Substitutions in a nanobody against a Bacillota protein

The target is a predicted transcriptional regulator from Bacillota, or possibly one domain of it.

Target sequence: MYIDYSIIGDRIRNSRKSKNYTQENLAEYLDVSTVYVSKIECGKTKINLETLMKICKFLNITPSYILTGSTTDSENYQKNEITDMLKTCPPEKIKLISSMIKLIVNFEKK

Starting nanobody, numbered sequentially along the chain: EVQLLESGGGEVQPGGSLRLSCAASGFTIAGHVLSWYRQAPGKQREWVSVIYPGGNTDYAESVKGRFTISRDNAKNTLYLQMSSLRAEDTAVYYCAKPAGARSGRRYYWGQGTLVTVKP

A model of the two together, with the target as the first chain:
């Protein structure tokens, strides 16, 4: 089992961007470089729990939002991201997506 | 250049209220963690309150329930609404902004505004 820090990083980046904060805003608060914030958001560094809690406080999000489905053997791995993409899809696109899912799920590369 | 200018201090009777202002220049306050500190005569500067960009706030136990921190991004101004004031609240009040890892200092400070609570 591995933590997929790219999922954690993407959720942090998306939350920050949706609220129009810069990487510099976050780096200033965390007392780190903007390079370090970029690495967190790209999943290139393993953040500790204290850093995660500070980020959540800054962004007004919960640690559970960041962590749910972030392990590679989790039953919910990436499902929240997929579900969120579907929430705004019109019915004709849902039909297409369902067909594509069926094709991919049934595909086996030998 | 980052500058912070506190105002709104003065003399007030116990139980009274004041609103302190901190006008910021050289940066936009949106996206920054901002704080109030205070220093009573002969004492160390102590933390009072903090506001986060996402709207979360926190307070020192001695002021919780009596003081409210807020910000107005359009006016680029931080506020501290103080109510139920007590003699022990007498101090010079400062607003503060983190300076970041590269600046060589921990905070940018204003010059302070004096609050005196007298009977």
């Amino acid at each position: 089992m591995y933590i997929d820090y790219s999922i954690i990083g993407d959720r942090i980046r998306n939350s920050r961007k949706s609220k129009n904060y810069t990487q510099e805003n976050l780096a200033e608060y965390l007392d780190v470089s903007t390079v370090y914030v970029s690495k967190i958001e790209c999943g290139k560094t393993k953040i500790n729990l204290e850093t995660l809690m500070k980020i959540c406080k800054f962004l007004n999000i919960t640690p559970s939002y960041i962590l749910t489905g972030s392990t590679t053997d989790s039953e919910n791995y990436q499902k929240n991201e997929i579900t969120d993409m579907l929430k705004t899809c019109p019915p004709e696109k849902i039909k297409l997506i369902s067909s594509m899912i069926k094709l991919i799920v049934n595909f086996e590369k030998k | 250049e980052v500058q912070l200018l506190e105002s709104g201090g003065g003399e007030v009777q116990p139980g009274g209220s004041l609103r302190l202002s901190c006008a910021a220049s050289g940066f936009t306050i949106a996206g920054h963690v901002l704080s109030w500190y205070r220093q009573a005569p002969g004492k160390q500067r102590e933390w009072v309150s903090v506001i986060y960009p996402g709207g979360n706030t926190d307070y020192a136990e001695s002021v919780k329930g009596r003081f409210t921190i807020s910000r107005d991004n359009a006016k680029n101004t931080l506020y501290l609404q103080m109510s139920s004031l007590r003699a022990e609240d007498t101090a010079v009040y400062y607003c503060a902004k983190p300076a970041g890892a590269r600046s060589g200092r921990r905070y940018y400070w204003g010059q302070g505004t004096l609050v005196t609570v007298k009977p």

Every structure and binding outcome here is computed rather than measured.

1. In the starting binder, the first baseline, Gly31 of CDR1 grazes the target. In CDR2, Pro53 rests on target Tyr21 and Phe58 and hydrogen-bonds to Tyr21 through its backbone, while the Gly54 backbone bonds to Phe58 and Asn60. Where does Gly31Glu/Pro53Gln/Gly54Ser stand relative to the baseline in predicted binding?

Prediction: Behind it, so the baseline stays. No reliable complex emerges. Larger side chains may crowd this close approach, but no single substitution can be blamed.

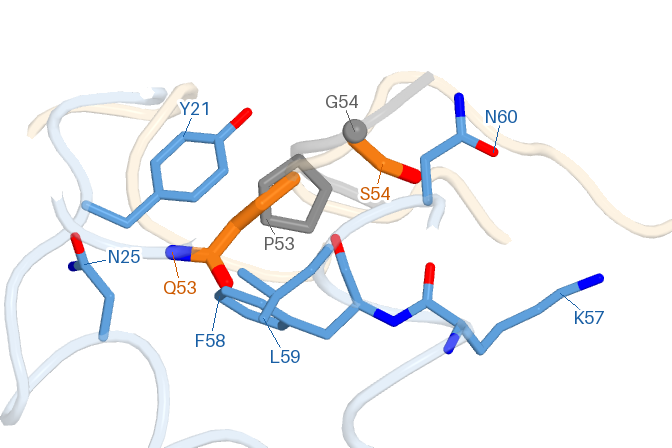
Pro53Gln and Gly54Ser near target Tyr21, Phe58 and Asn60, with old side chains gray, new ones orange and target residues blue. Each close-up shows one of several predicted models, with close polar atoms joined by dashes; a bond that most other predictions lack is treated as absent in the text.

2. Binder Val33 and Tyr52 both lie against target Tyr29 and Phe58. Tyr52 also meets Lys57, while binder Asn56 hydrogen-bonds to the Lys57 backbone and touches Lys57 and Asn60. Does Val33Met/Tyr52Thr/Asn56Gly reduce predicted affinity?

Prediction: Yes, and the variant is dropped. Its placement is uncertain. Losing an aromatic ring and an amide plausibly costs packing and hydrogen bonding, though methionine may contribute too.

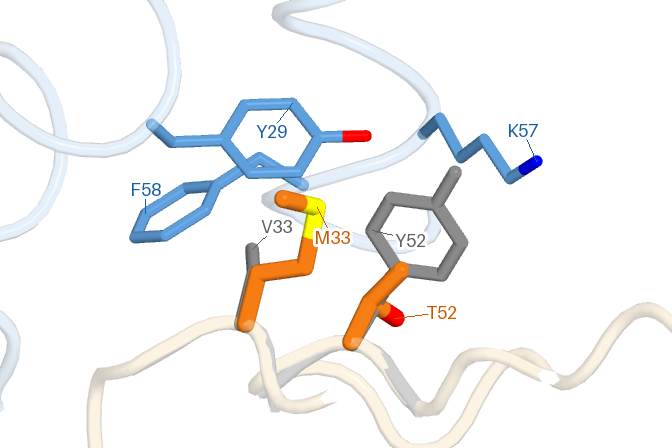
Tyr52Thr and Val33Met beside target Tyr29, Lys57 and Phe58.

3. Arg102, in the binder's CDR3, has no lasting contact with the target. How does Arg102Asn alter the modelled interaction?

Prediction: It enhances it, and Asn102 enters the baseline. The new residue touches target Val32, and its backbone hydrogen-bonds to Asp31 and Val32. The backbones of binder Ser103 and Gly104 also reach Asp31, and binder Ala101 meets target Ala27. The shorter side chain may let the loop settle closer.

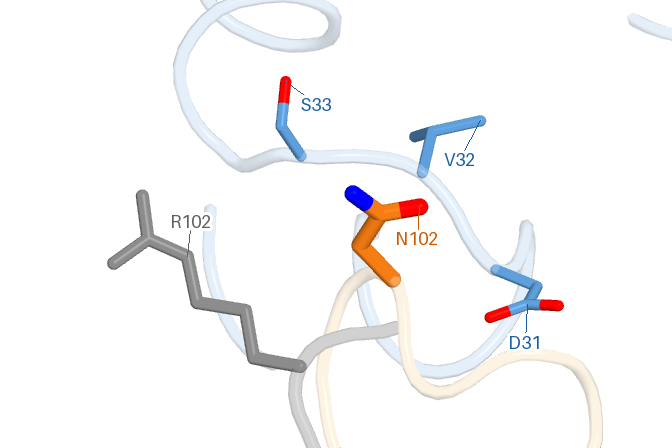
Arg102Asn with target Asp31, Val32 and Ser33.

4. Binder Lys97, in CDR3, forms a salt bridge with Glu28 on a target helix. What happens to expected affinity when Lys97Leu is introduced?

Prediction: It falls sharply, so lysine stays. The variant finds no dependable binding position, probably because leucine leaves the glutamate without its positive partner.

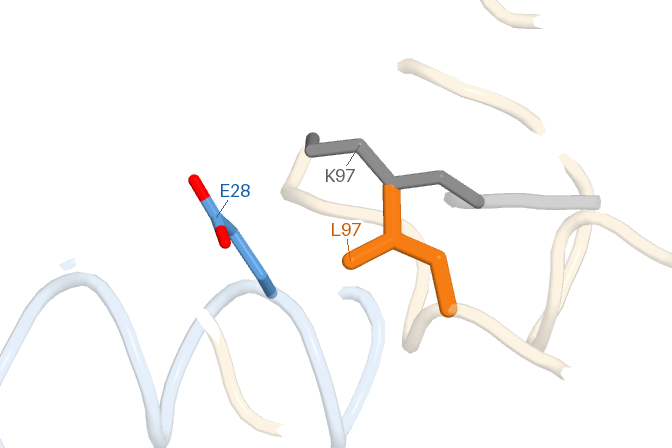
Lys97Leu opposite target Glu28.

5. His32, in the binder's CDR1, hydrogen-bonds to the same target Glu28. Is His32Asn likely to gain or lose affinity?

Prediction: It is likely to lose a great deal, and histidine is kept. The complex is poorly defined. Asparagine can also donate a hydrogen bond, but may lack the reach or geometry of the histidine ring.

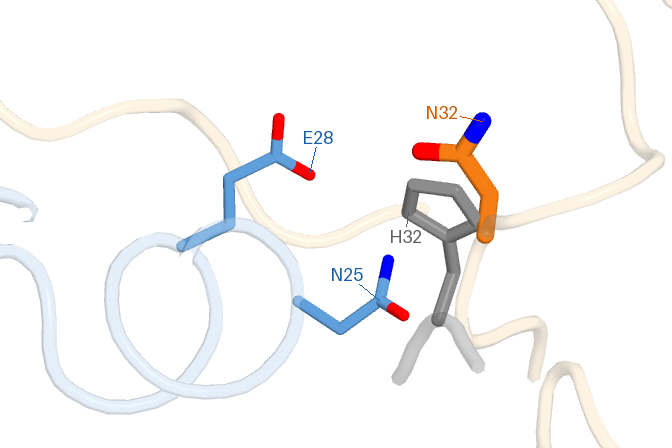
His32Asn near target Asn25 and Glu28.

6. Binder Asn56 lies against target Lys57 and Asn60, hydrogen-bonding to the Lys57 backbone and to Asn60. Where does Asn56Asp stand against the baseline in computed binding?

Prediction: Far behind, and it is set aside. No trustworthy arrangement appears. A negative charge near lysine looks attractive, but aspartate lacks the amide NH2 that can donate to a backbone carbonyl, which may matter more.

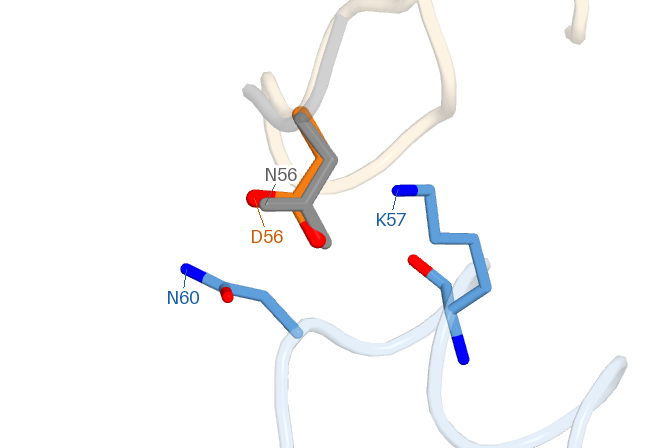
Asn56Asp beside target Lys57 and Asn60.

7. In the current baseline, binder Gly54 hydrogen-bonds through its backbone to target Tyr21. Does Gly54Ala reduce predicted affinity?

Prediction: No, it raises it, and Ala54 is carried forward. The Tyr21 bond persists, and alanine now nestles against target Asn60. Binder Asn56 loses its Lys57 packing and Asn60 hydrogen bond, and binder Ala101 leaves target Ala27. The added methyl may outweigh these losses by filling a small gap or stiffening the loop.

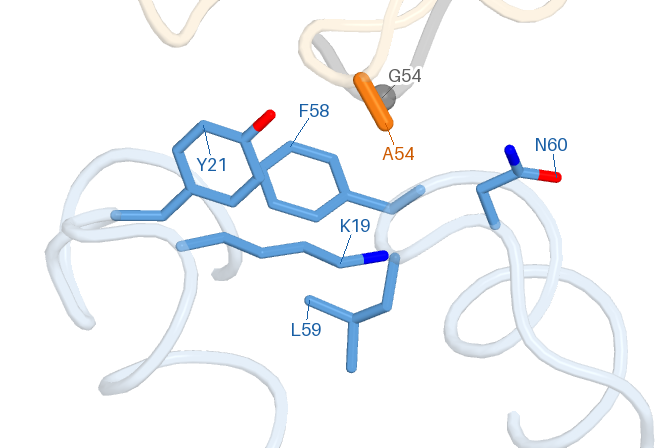
Gly54Ala among target Tyr21, Phe58 and Asn60.

8. Val33, in the binder's CDR1, sits against the rings of target Tyr29 and Phe58. How does Val33Ile alter the modelled interaction?

Prediction: It diminishes it, so valine remains. Isoleucine touches both rings, and binder Gly31, His32 and Ala101 gain contacts with target Asn25, Glu28 and Ala27, respectively. These contacts do not explain the decline, though the extra bulk may fit awkwardly.

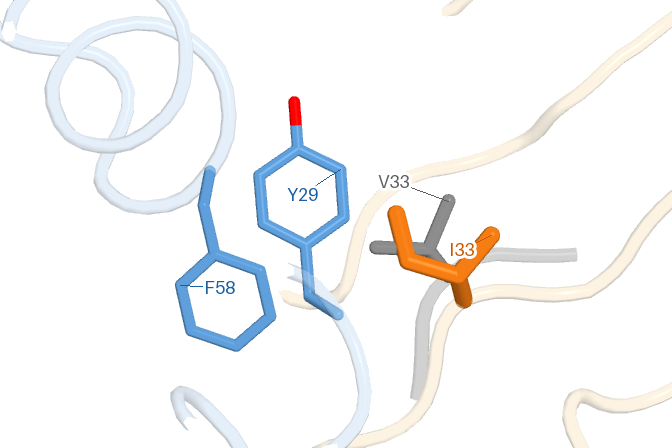
Val33Ile against target Tyr29 and Phe58.

9. With Ala54 in place, binder Asn56 still bonds to the target's Lys57 backbone and touches Asn60. What happens to expected affinity when Asn56Asp is introduced here?

Prediction: It falls steeply, and asparagine stays. Again there is no convincing complex. Because this baseline already lacks the Asn60 hydrogen bond, the bond to Lys57 looks the more important, although the added charge could also hurt.

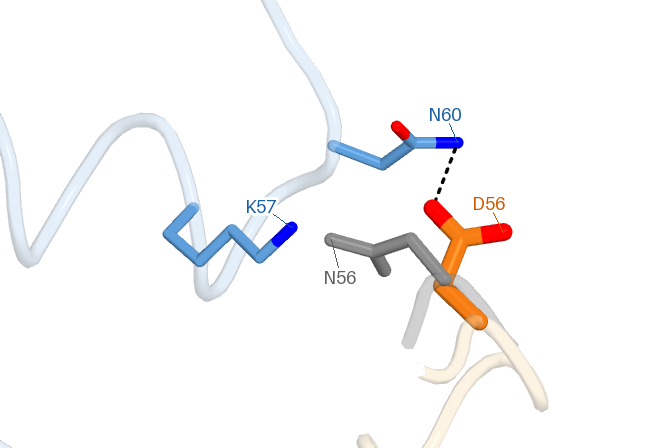
Asn56Asp with target Lys57 and Asn60.

10. Binder Pro53 fits against target Tyr21 and Phe58, with a backbone hydrogen bond to Tyr21. Is Pro53Ile likely to gain or lose affinity?

Prediction: A large loss is likely, and proline is retained. The binder cannot be placed with confidence. Isoleucine is also hydrophobic, which suggests that proline's compact shape or backbone restraint is what counts.

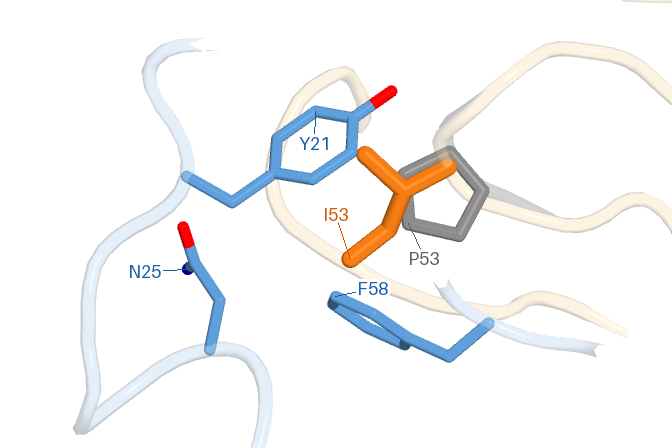
Pro53Ile near target Tyr21, Asn25 and Phe58.

11. Binder Val33 and Pro53 together cover target Tyr21, Tyr29 and Phe58. In CDR3, Ala101 touches target Val32 and bonds through its backbone to Asp31. Where does Val33Asp/Pro53Phe/Ala101His stand in predicted binding?

Prediction: Far behind the baseline, which is unchanged. Its contacts cannot be assigned reliably. Burying aspartate against aromatic rings and enlarging the other two residues could each be costly, but their effects are not separated.

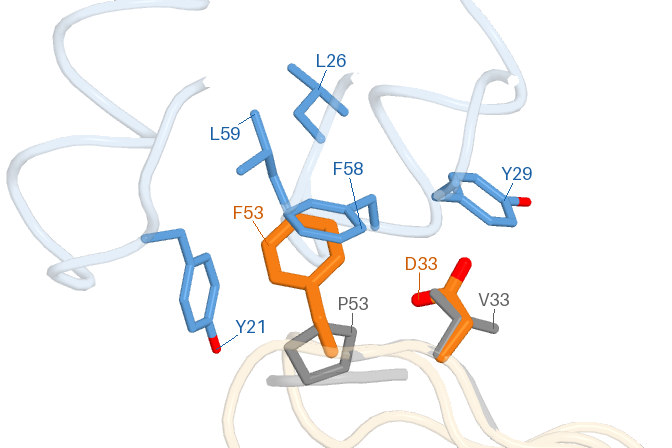
Pro53Phe and Val33Asp among target Tyr21, Tyr29 and Phe58.

12. Binder Tyr52 now leans on target Tyr29 and Lys57. Does Tyr52Arg reduce computed affinity?

Prediction: Yes, greatly, and the variant is discarded. No clear binding mode emerges. Arginine probably sacrifices ring packing while bringing a positive charge close to the target's lysine.

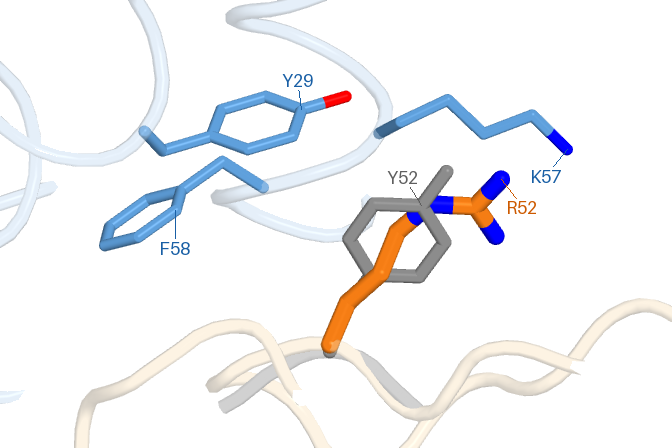
Tyr52Arg beside target Tyr29, Lys57 and Phe58.

13. Binder Ala30, in CDR1, makes no consistent contact. Binder Tyr52 meets target Tyr29 and Lys57, while binder Ala101 contacts Asp31 and Val32. How does Ala30Phe/Tyr52Phe/Ala101Gly alter the modelled interaction?

Prediction: It enhances it, and all three substitutions join the baseline. Phe30 reaches target Asn20 and Tyr21, Phe52 keeps tyrosine's partners, and Gly101 retains the backbone bond to Asp31 without the Val32 packing. The new Phe30 contacts are a plausible source of the gain, but no variant isolates them.

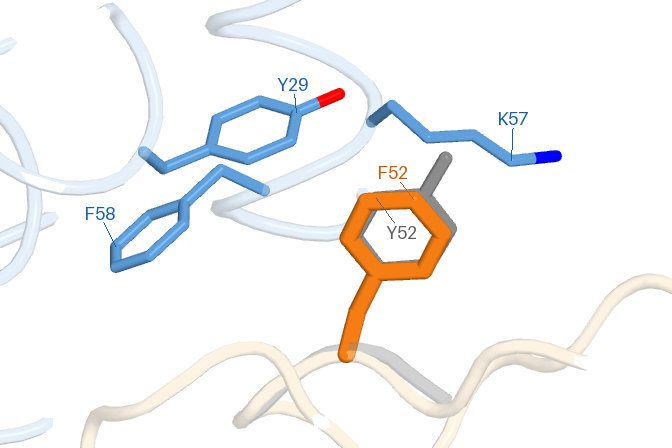
Tyr52Phe against target Tyr29, Lys57 and Phe58.

14. Binder Phe30 rests on target Asn20 and Tyr21, Asp58 of CDR2 brushes target Lys57, and Arg106 of CDR3 now forms a salt bridge with target Asp31. What happens to expected affinity with Phe30Tyr/Asp58Ser/Arg106Tyr?

Prediction: It drops heavily, so none is kept. The binder's position becomes uncertain. The broken salt bridge is a reasonable suspect, though the added hydroxyl at position 30 or the lost charge at 58 may share responsibility.

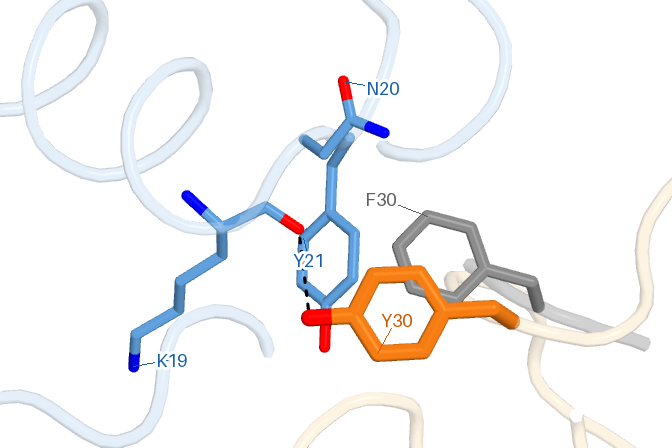
Phe30Tyr near target Lys19, Asn20 and Tyr21.

15. Binder Pro53 still contacts target Tyr21 and Phe58 and keeps its backbone bond to Tyr21. Is Pro53Tyr likely to gain or lose affinity?

Prediction: It is likely to lose substantially, and proline stays. No credible complex forms. As with isoleucine, a larger residue without proline's backbone constraint seems unable to preserve the fit.

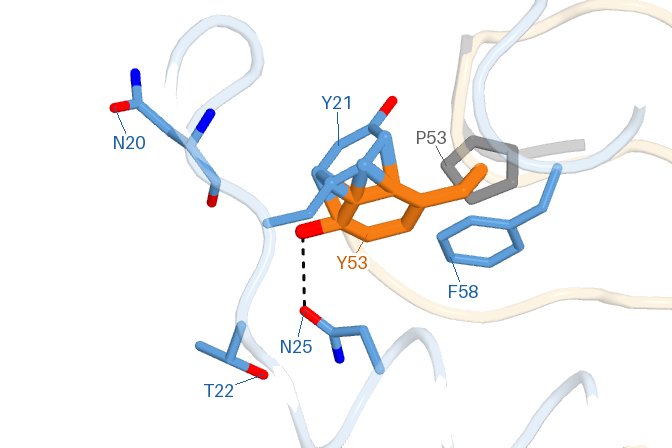
Pro53Tyr among target Tyr21, Asn25 and Phe58.

16. Binder His32 bonds to target Glu28, binder Phe52 lies against Tyr29 and Lys57, and binder Asn56 bonds to the Lys57 backbone and touches Asn60. Where does His32Asn/Phe52Leu/Asn56Asp stand in predicted binding?

Prediction: Far behind, leaving the baseline intact. Its interface is unresolved. His32Asn and Asn56Asp are each very damaging alone in earlier baselines, so this says little about leucine at position 52.

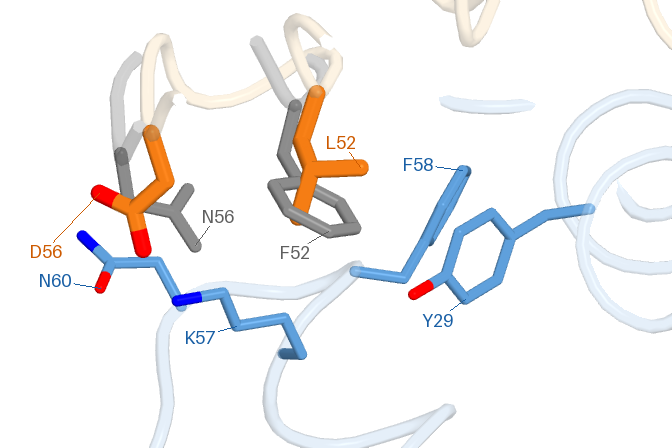
Phe52Leu and Asn56Asp beside target Tyr29, Lys57, Phe58 and Asn60.

The best design overall is variant 13, carrying Ala30Phe/Tyr52Phe/Gly54Ala/Ala101Gly/Arg102Asn. Its predicted binding is far better than that of the starting nanobody, with moderate confidence in the modelled interface.

Final sequence: EVQLLESGGGEVQPGGSLRLSCAASGFTIFGHVLSWYRQAPGKQREWVSVIFPAGNTDYAESVKGRFTISRDNAKNTLYLQMSSLRAEDTAVYYCAKPAGGNSGRRYYWGQGTLVTVKP

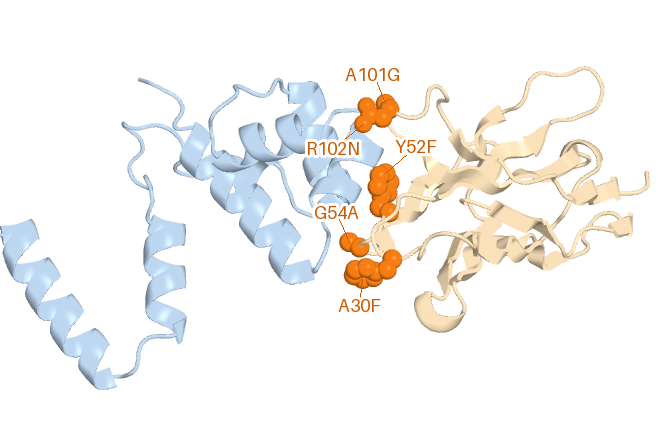
The final complex, with the target pale blue, the binder pale orange and side chains that differ from the start as orange spheres.

The predictions favor closely fitted nonpolar residues over target Tyr21, Tyr29 and Phe58: valine at binder position 33, proline at 53 and an aromatic ring at 52. Phenylalanine at 30 extends this patch, though its benefit is seen only in combination. Alanine at 54 and asparagine at 102 each help alone, although Asn102 has no steady contact in the final model.

Around that patch, they favor binder Lys97 and His32 facing target Glu28, and binder Asn56 donating a hydrogen bond to the target's Lys57 backbone. Target Asp31 pairs with the backbone of binder residue 101 and with Arg106, whose importance is less certain. They argue against removing either polar partner of Glu28, enlarging binder residue 33 or 53, and placing arginine at 52 or aspartate at 56.